The surface this nanobody covers on sporulation protein YabP, from an Oscillospiraceae bacterium, consists mostly of β-strands, where hydrophobic side chains lie among polar and acidic ones.

Target sequence: MDGGVFMQNNSIAAPQNIVMENRKNLRVSGVKDIDSFTETRIVLSTIMGELVIRGEDLHVTALDAETGDFSMTGNISSCVYSRKSVMDGPIKKLFR

Starting nanobody: QVQLQESGGGLVQPGGSLRLSCAASGRLPSNYVASWFRQAPGKEREFVAVALGRGGKTFYADSVQGRFTVSRDDAKNTVYLQMNSLKPEDTAVYYCAITGPGGGGGYSEYWGQGTQVTVSS

Folding the sequences together gives this model.
């Protein structure tokens, strides 16, 4: 932290990585919590927003609450960030 | 290395309760995930419940939500499934599974041999 007068860190959030192997394994960093889980859909709360994973036979294999490292297996069909903040405004208040 | 043994199954009347245990021998990963699955004759294995790491969230299949509770006793290396308000459709062989970080970028996965639960009058 005291990296001196000329090397102050910005308040940029830590990097997030998503690694998918063979559409069977997925690792995600920066995961804050698992909001919901079924064998066809996993919803993660992450430092970069909500991440929705869809597929079949999905199972969580690890979640390290201290590091935010998440792992899962299954037949993965999609991994998509949710853009809920795009609906900001009067309409958002009606559909909450 | 890690071996899992389920116990506590048996015959019970509808509306009854059972508690399944899954005892692990060997050293479990500190951040292991514990799950219960079940398989009825002629059906595919289905998810029942999961307990994420120590003190972590639990999730349940819709068919057992509110009736089943998964828990862990890390001091005894044992995972439990409390099953209340049992129904005939809960009849199945119940398996516990434990996963955690493994070598080579994969994961460790261990399964028990299963315990039969039969709900019948």
């Amino acid at each position: 932290m005291d990296g001196g007068v000329f090397m102050q860190n910005n308040s940029i959030a830590a990097p997030q990585n998503i690694v998918m192997e063979n559409r069977k394994n997925l690792r995600v960093s920066g995961v804050k919590d698992i909001d919901s889980f079924t064998e066809t859909r996993i919803v993660l709360s992450t430092i970069m927003g909500e991440l929705v994973i869809r597929g079949e036979d999905l199972h969580v294999t690890a979640l390290d609450a201290e590091t935010g490292d998440f792992s899962m297996t299954g037949n993965i069909s999609s991994c998509v960030y949710s853009r809920k903040s795009v609906m900001d405004g009067p309409i958002k208040k009606l559909f909450r | 290395q890690v071996q899992l043994q389920e116990s506590g199954g048996g015959l019970v009347q509808p509306g009854g309760s059972l508690r399944l245990s899954c005892a692990a021998s060997g050293r479990l990963p500190s951040n292991y995930v514990a799950s219960w699955f079940r398989q009825a004759p002629g059906k595919e294995r289905e998810f029942v419940a999961v307990a994420l790491g120590r003190g972590g969230k639990t999730f349940y299949a819709d068919s057992v939500q509110g009736r089943f509770t998964v828990s862990r006793d890390d001091a005894k290396n044992t995972v439990y499934l409390q099953m209340n308000s049992l129904k005939p459709e809960d009849t199945a062989v119940y398996y516990c599974a434990i996963t955690g970080p493994g070598g080579g970028g994969g994961y460790s996965e261990y399964w028990g041999q299963g315990t039969q639960v039969t709900v019948s009058s």

All structures and outcomes here are computed rather than measured. Residues are numbered sequentially along each chain, without an antibody scheme. Each variant is made from and compared with the reference, the best design so far, initially the starting nanobody.

Would you keep or drop a variant with arginine in place of Asn31, in CDR1? Drop it; predicted binding suffers badly. Asn31 rests against target Asp64 and hydrogen-bonds to it, whereas the arginine variant cannot be placed reliably on the target. A positive charge might seem to suit aspartate, but the long side chain may not fit here.

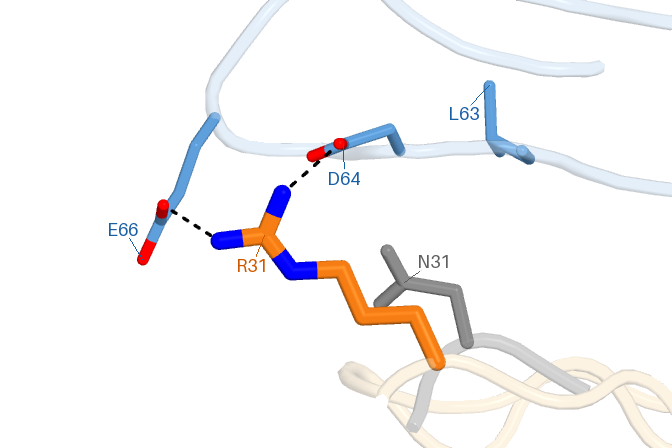
Arginine (orange) in place of Asn31 (gray), with target Leu63, Asp64 and Glu66 in blue. In every panel, a dashed line is a polar contact in that particular model; a bond that most other predictions lack is treated as absent in the text.

Does phenylalanine in place of Tyr107, in CDR3, compromise recognition of the target? Yes, modelled recognition is severely compromised. Tyr107 lies against target Thr61 and Thr73, and without its hydroxyl no convincing complex emerges. The tyrosine shows no hydrogen bond to the target, so the contacts leave this loss unexplained.

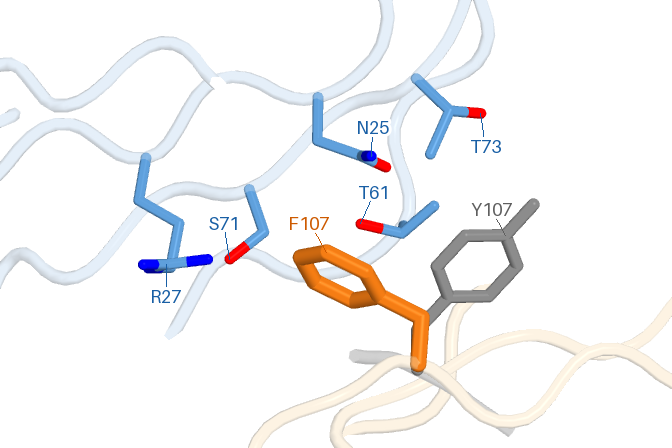
Phenylalanine in place of Tyr107, with target residues including Thr61 and Thr73.

What does glycine in place of Asn31 do to affinity for the target? It leaves predicted affinity about unchanged, and the reference keeps asparagine. The hydrogen bond to target Asp64 disappears and glycine only grazes target Ala62 and Leu63, while binder Pro101 settles against Ala62. Either the bond contributes little or the new packing offsets its loss.

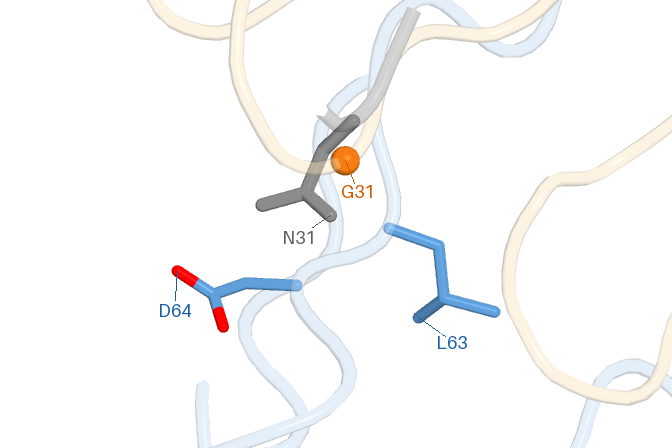
Glycine in place of Asn31, with target Leu63 and Asp64.

True or false: valine in place of Phe59, in CDR2, would cost the nanobody some binding. True, much of the predicted binding is lost. The ring spreads over target Ile34, Ser36 and Phe37, and the valine variant has no dependable bound position. Valine is probably too short to cover this stretch of strand.

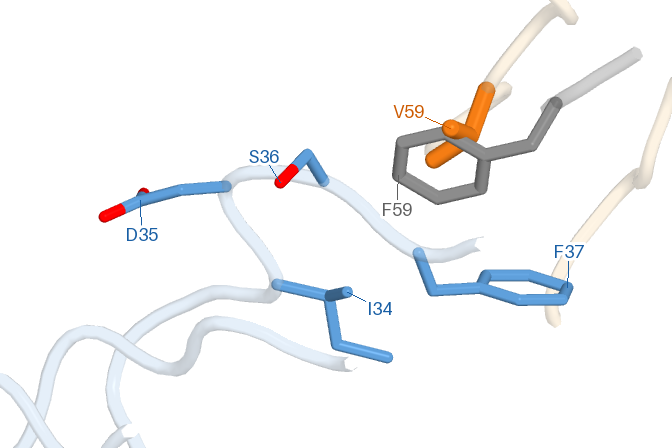
Valine in place of Phe59, with target Ile34, Asp35, Ser36 and Phe37.

Would you keep or drop leucine in place of Phe59 together with alanine in place of Gly105, in CDR3? Drop the pair; computed binding falls sharply. In the reference, Phe59 covers the target strand and Gly105 just brushes target Arg27; the variant cannot be positioned with confidence. Losing the ring is a plausible cause, given the valine result, but neither mutation is tested alone.

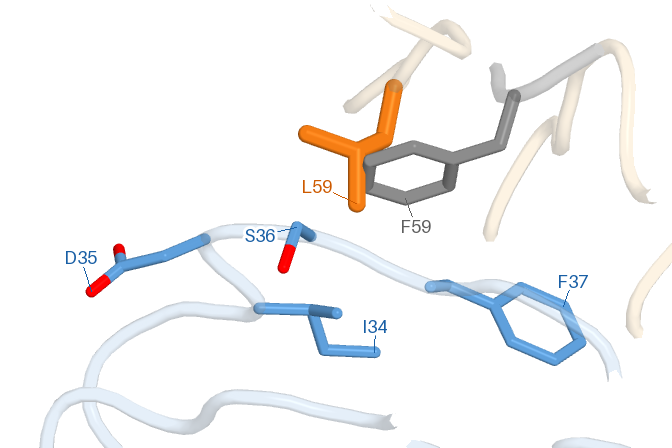
Leucine in place of Phe59, with target Ile34 through Phe37.

Does lysine in place of Gly105 compromise recognition? No, predicted recognition improves, and this variant becomes the reference. Glycine hardly reaches target Arg27, and lysine forms no lasting contact with the target, so direct contacts do not account for the gain.

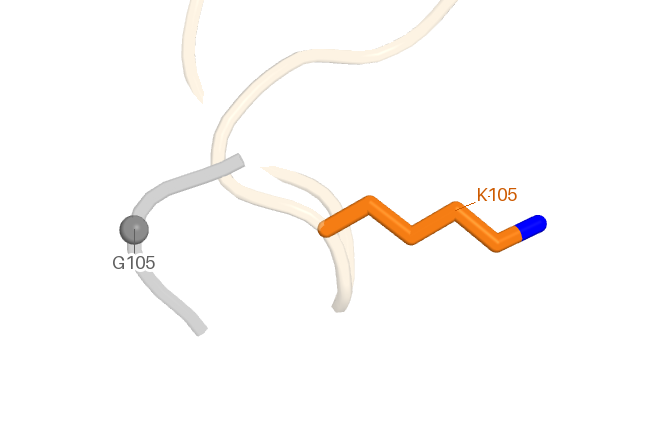
Lysine in place of Gly105, with the old binder laid onto the new pose and no target residue close enough to draw.

Tell me what glutamine in place of Gly100, in CDR3, does to affinity. It lowers predicted affinity greatly. Gly100 forms a backbone-to-backbone hydrogen bond with target Thr61, a residue that glutamine merely skims. Having no side chain may let glycine adopt the shape or close approach that this bond requires.

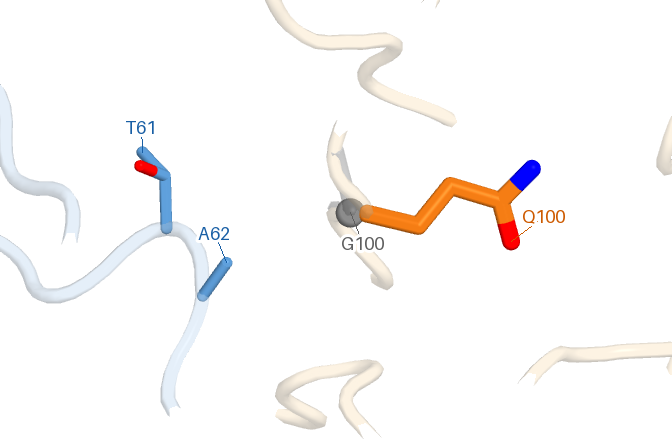
Glutamine in place of Gly100, with target Thr61 and Ala62.

True or false: lysine in place of Thr99, also in CDR3, would weaken binding. True, and the modelled loss is large. Thr99 sits against target Thr61 and hydrogen-bonds to its backbone, while lysine yields no credible complex. A short hydroxyl-bearing side chain seems suited to this close approach, where a long, charged one may be hard to accommodate.

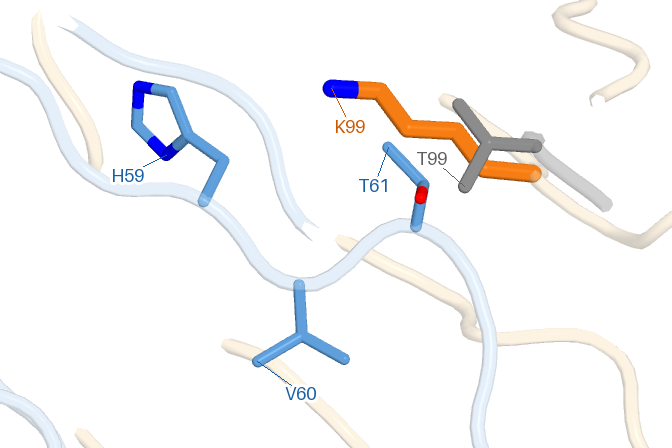
Lysine in place of Thr99, with target His59, Val60 and Thr61.

Would you keep or drop valine in place of Leu52, in CDR2? Keep it; predicted binding improves, and Val52 joins Lys105 in the reference. Leucine touches target Ile34 and Val60, whereas valine touches Ile34 and Leu63. The contact shifts but stays hydrophobic, and a side chain that branches next to the backbone may fit this patch better.

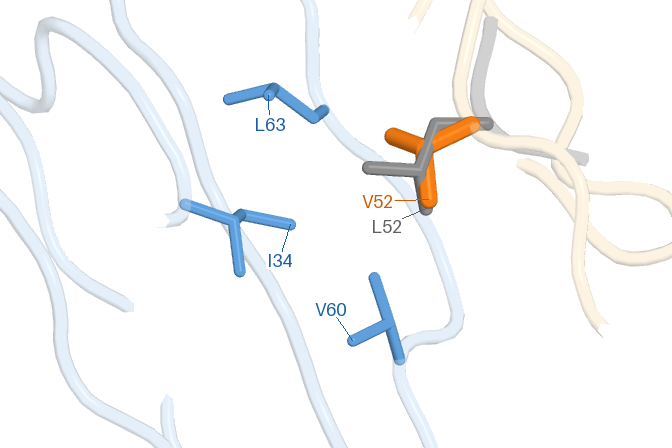
Valine in place of Leu52, with target Ile34, Val60 and Leu63.

Does isoleucine in place of Val52, combined with phenylalanine in place of Tyr107, compromise recognition? No, computed recognition improves, and both mutations enter the reference. Isoleucine retains valine's branching and its contacts with target Ile34 and Leu63, and also reaches Val60. Phe107 lies on target Thr61 and Thr73 as tyrosine does, while binder Lys57 loses its packing against target Asp33 but keeps their salt bridge.

Fuller coverage of the hydrophobic patch could explain the gain, though neither mutation can be credited alone. Phe107 fares very poorly in the starting nanobody, so its effect appears to depend on the surrounding sequence.

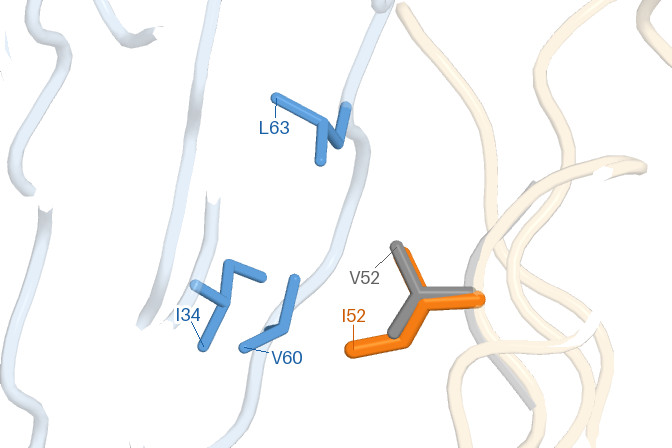
Isoleucine in place of Val52, with target Ile34, Val60 and Leu63.

What happens to affinity with phenylalanine in place of Asn31 and leucine in place of Lys57, in CDR2? It is predicted to fall steeply. Asn31 hydrogen-bonds to target Asp64 and Lys57 pairs with target Asp33. Neither hydrophobic replacement can make such a bond, and the variant finds no trustworthy placement. Leaving both aspartates without partners may be costly, but the two effects cannot be separated here.

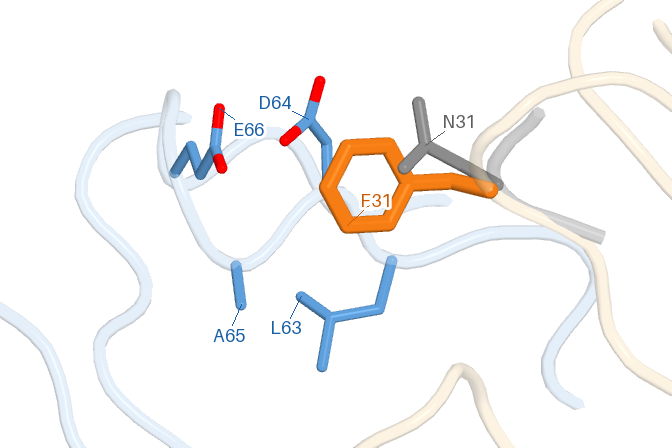
Phenylalanine in place of Asn31, with the variant laid onto the earlier design's pose beside target Leu63 through Glu66.

True or false: methionine in place of Lys57 would cost the nanobody some binding. True, predicted binding drops heavily. Methionine settles against target Ile34 and Leu63, but the salt bridge to target Asp33 is gone. Since methionine is also long and flexible, the missing charge is the likely cause, and the added hydrophobic contact does not appear to compensate.

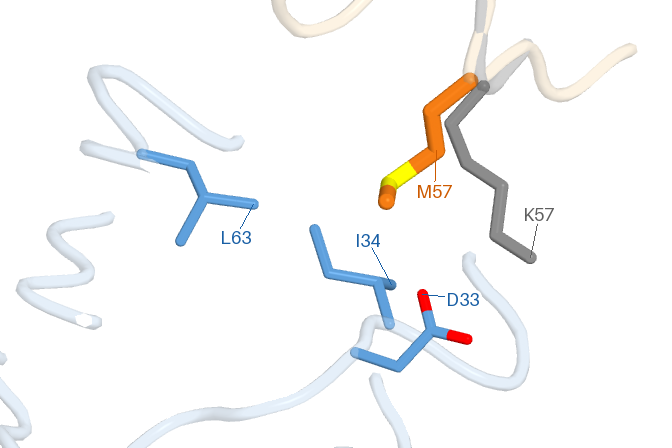
Methionine in place of Lys57, with target Asp33, Ile34 and Leu63.

Would you keep or drop glycine in place of Lys105, restoring the original residue? Either way; expected binding hardly shifts, and the reference retains lysine. Neither residue holds a consistent contact with the target. The earlier advantage of lysine does not show in this background, which argues against treating it as an anchor.

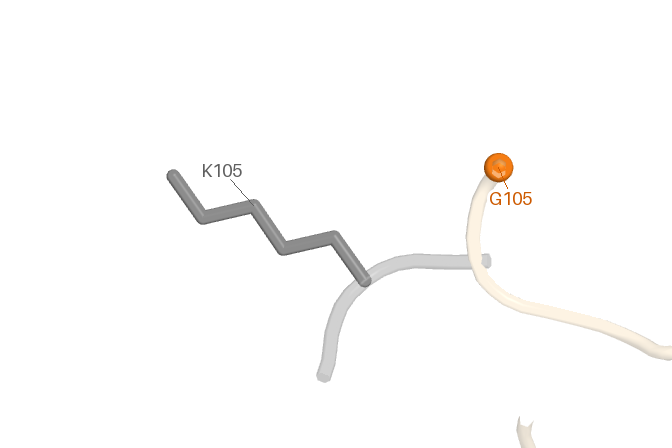
Glycine in place of Lys105, with the old binder laid onto the new pose and no target residue near enough to show.

Does isoleucine in place of Thr99, together with valine in place of Phe107, compromise recognition? Yes, predicted recognition is far poorer. Both reference residues meet target Thr61, with Phe107 also covering target Thr73, and the variant has no reliable bound arrangement. Isoleucine lacks threonine's hydrogen-bonding hydroxyl and valine lacks the ring's broad surface; either loss, or both, could be responsible.

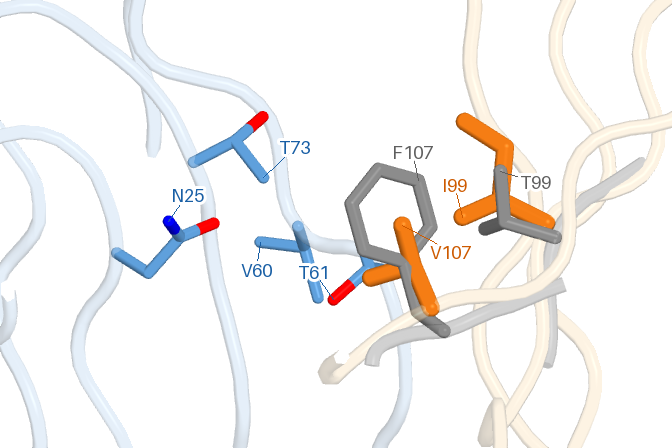
Isoleucine in place of Thr99 and valine in place of Phe107, laid onto the earlier design's pose with target Asn25, Val60, Thr61 and Thr73.

Tell me what tyrosine in place of Ile52 does to affinity. It lowers modelled affinity substantially. Isoleucine nestles among target Ile34, Val60 and Leu63, whereas the tyrosine variant cannot be seated convincingly. A bulky ring with a polar tip probably fits poorly on a patch that accepts leucine, valine and isoleucine.

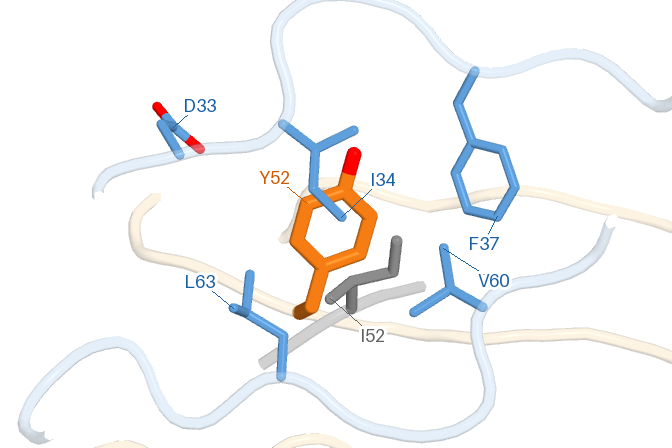
Tyrosine in place of Ile52, with target residues including Ile34, Val60 and Leu63.

True or false: valine in place of Pro101, in CDR3, would weaken binding. True, the predicted loss is large. Proline makes only glancing contact with target Ala62, yet with valine the nanobody's placement becomes uncertain. That contact explains little; proline's rigidity may instead help position neighbouring Thr99 and Gly100 against target Thr61.

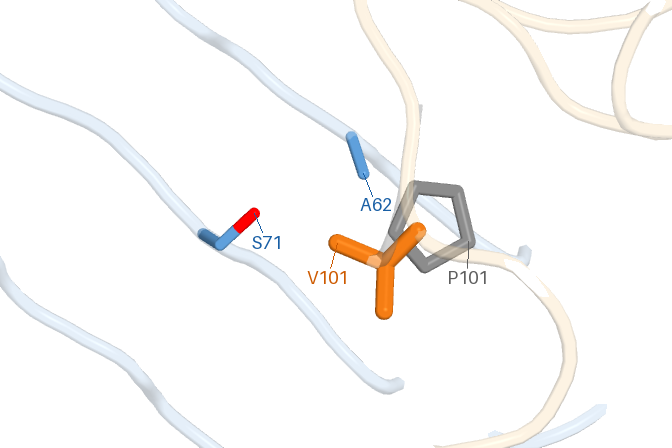
Valine in place of Pro101, with the variant laid onto the earlier design's pose beside target Ala62 and Ser71.

The best design overall carries isoleucine in place of Leu52, lysine in place of Gly105 and phenylalanine in place of Tyr107. Its predicted binding is far better than that of the starting nanobody, although confidence in the modelled interface is only moderate.

Final nanobody: QVQLQESGGGLVQPGGSLRLSCAASGRLPSNYVASWFRQAPGKEREFVAVAIGRGGKTFYADSVQGRFTVSRDDAKNTVYLQMNSLKPEDTAVYYCAITGPGGGKGFSEYWGQGTQVTVSS

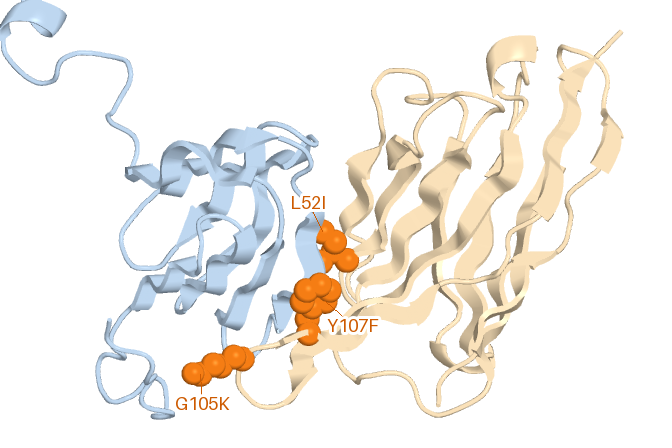
The whole final complex, with the target pale blue, the binder pale orange and the side chains that differ from the start as orange spheres.

Against this target, the predictions favor well-fitted hydrophobic contacts supported by specific polar ones. In CDR2, they favor a branched aliphatic residue at 52, isoleucine in the best design, on target Ile34, Val60 and Leu63. They also favor a positive charge at binder position 57 for target Asp33, and phenylalanine at 59 across target Ile34 through Phe37. In CDR3, they favor Thr99 and Gly100 for hydrogen bonds to the backbone of target Thr61, with Pro101 beside them. An aromatic ring at binder position 107 covers target Thr61 and Thr73, though the choice of ring seems to depend on context. Binder Val33, Phe37, Phe47 and Val50 supply further packing, but are never varied.

There is some latitude at binder position 31, where asparagine and glycine fare alike, and at 105, where lysine and glycine are comparable in the final background. The predictions argue against arginine at 31, tyrosine at 52, an uncharged residue at 57, a smaller side chain at 59, and disturbing the threonine, glycine and proline at 99 to 101.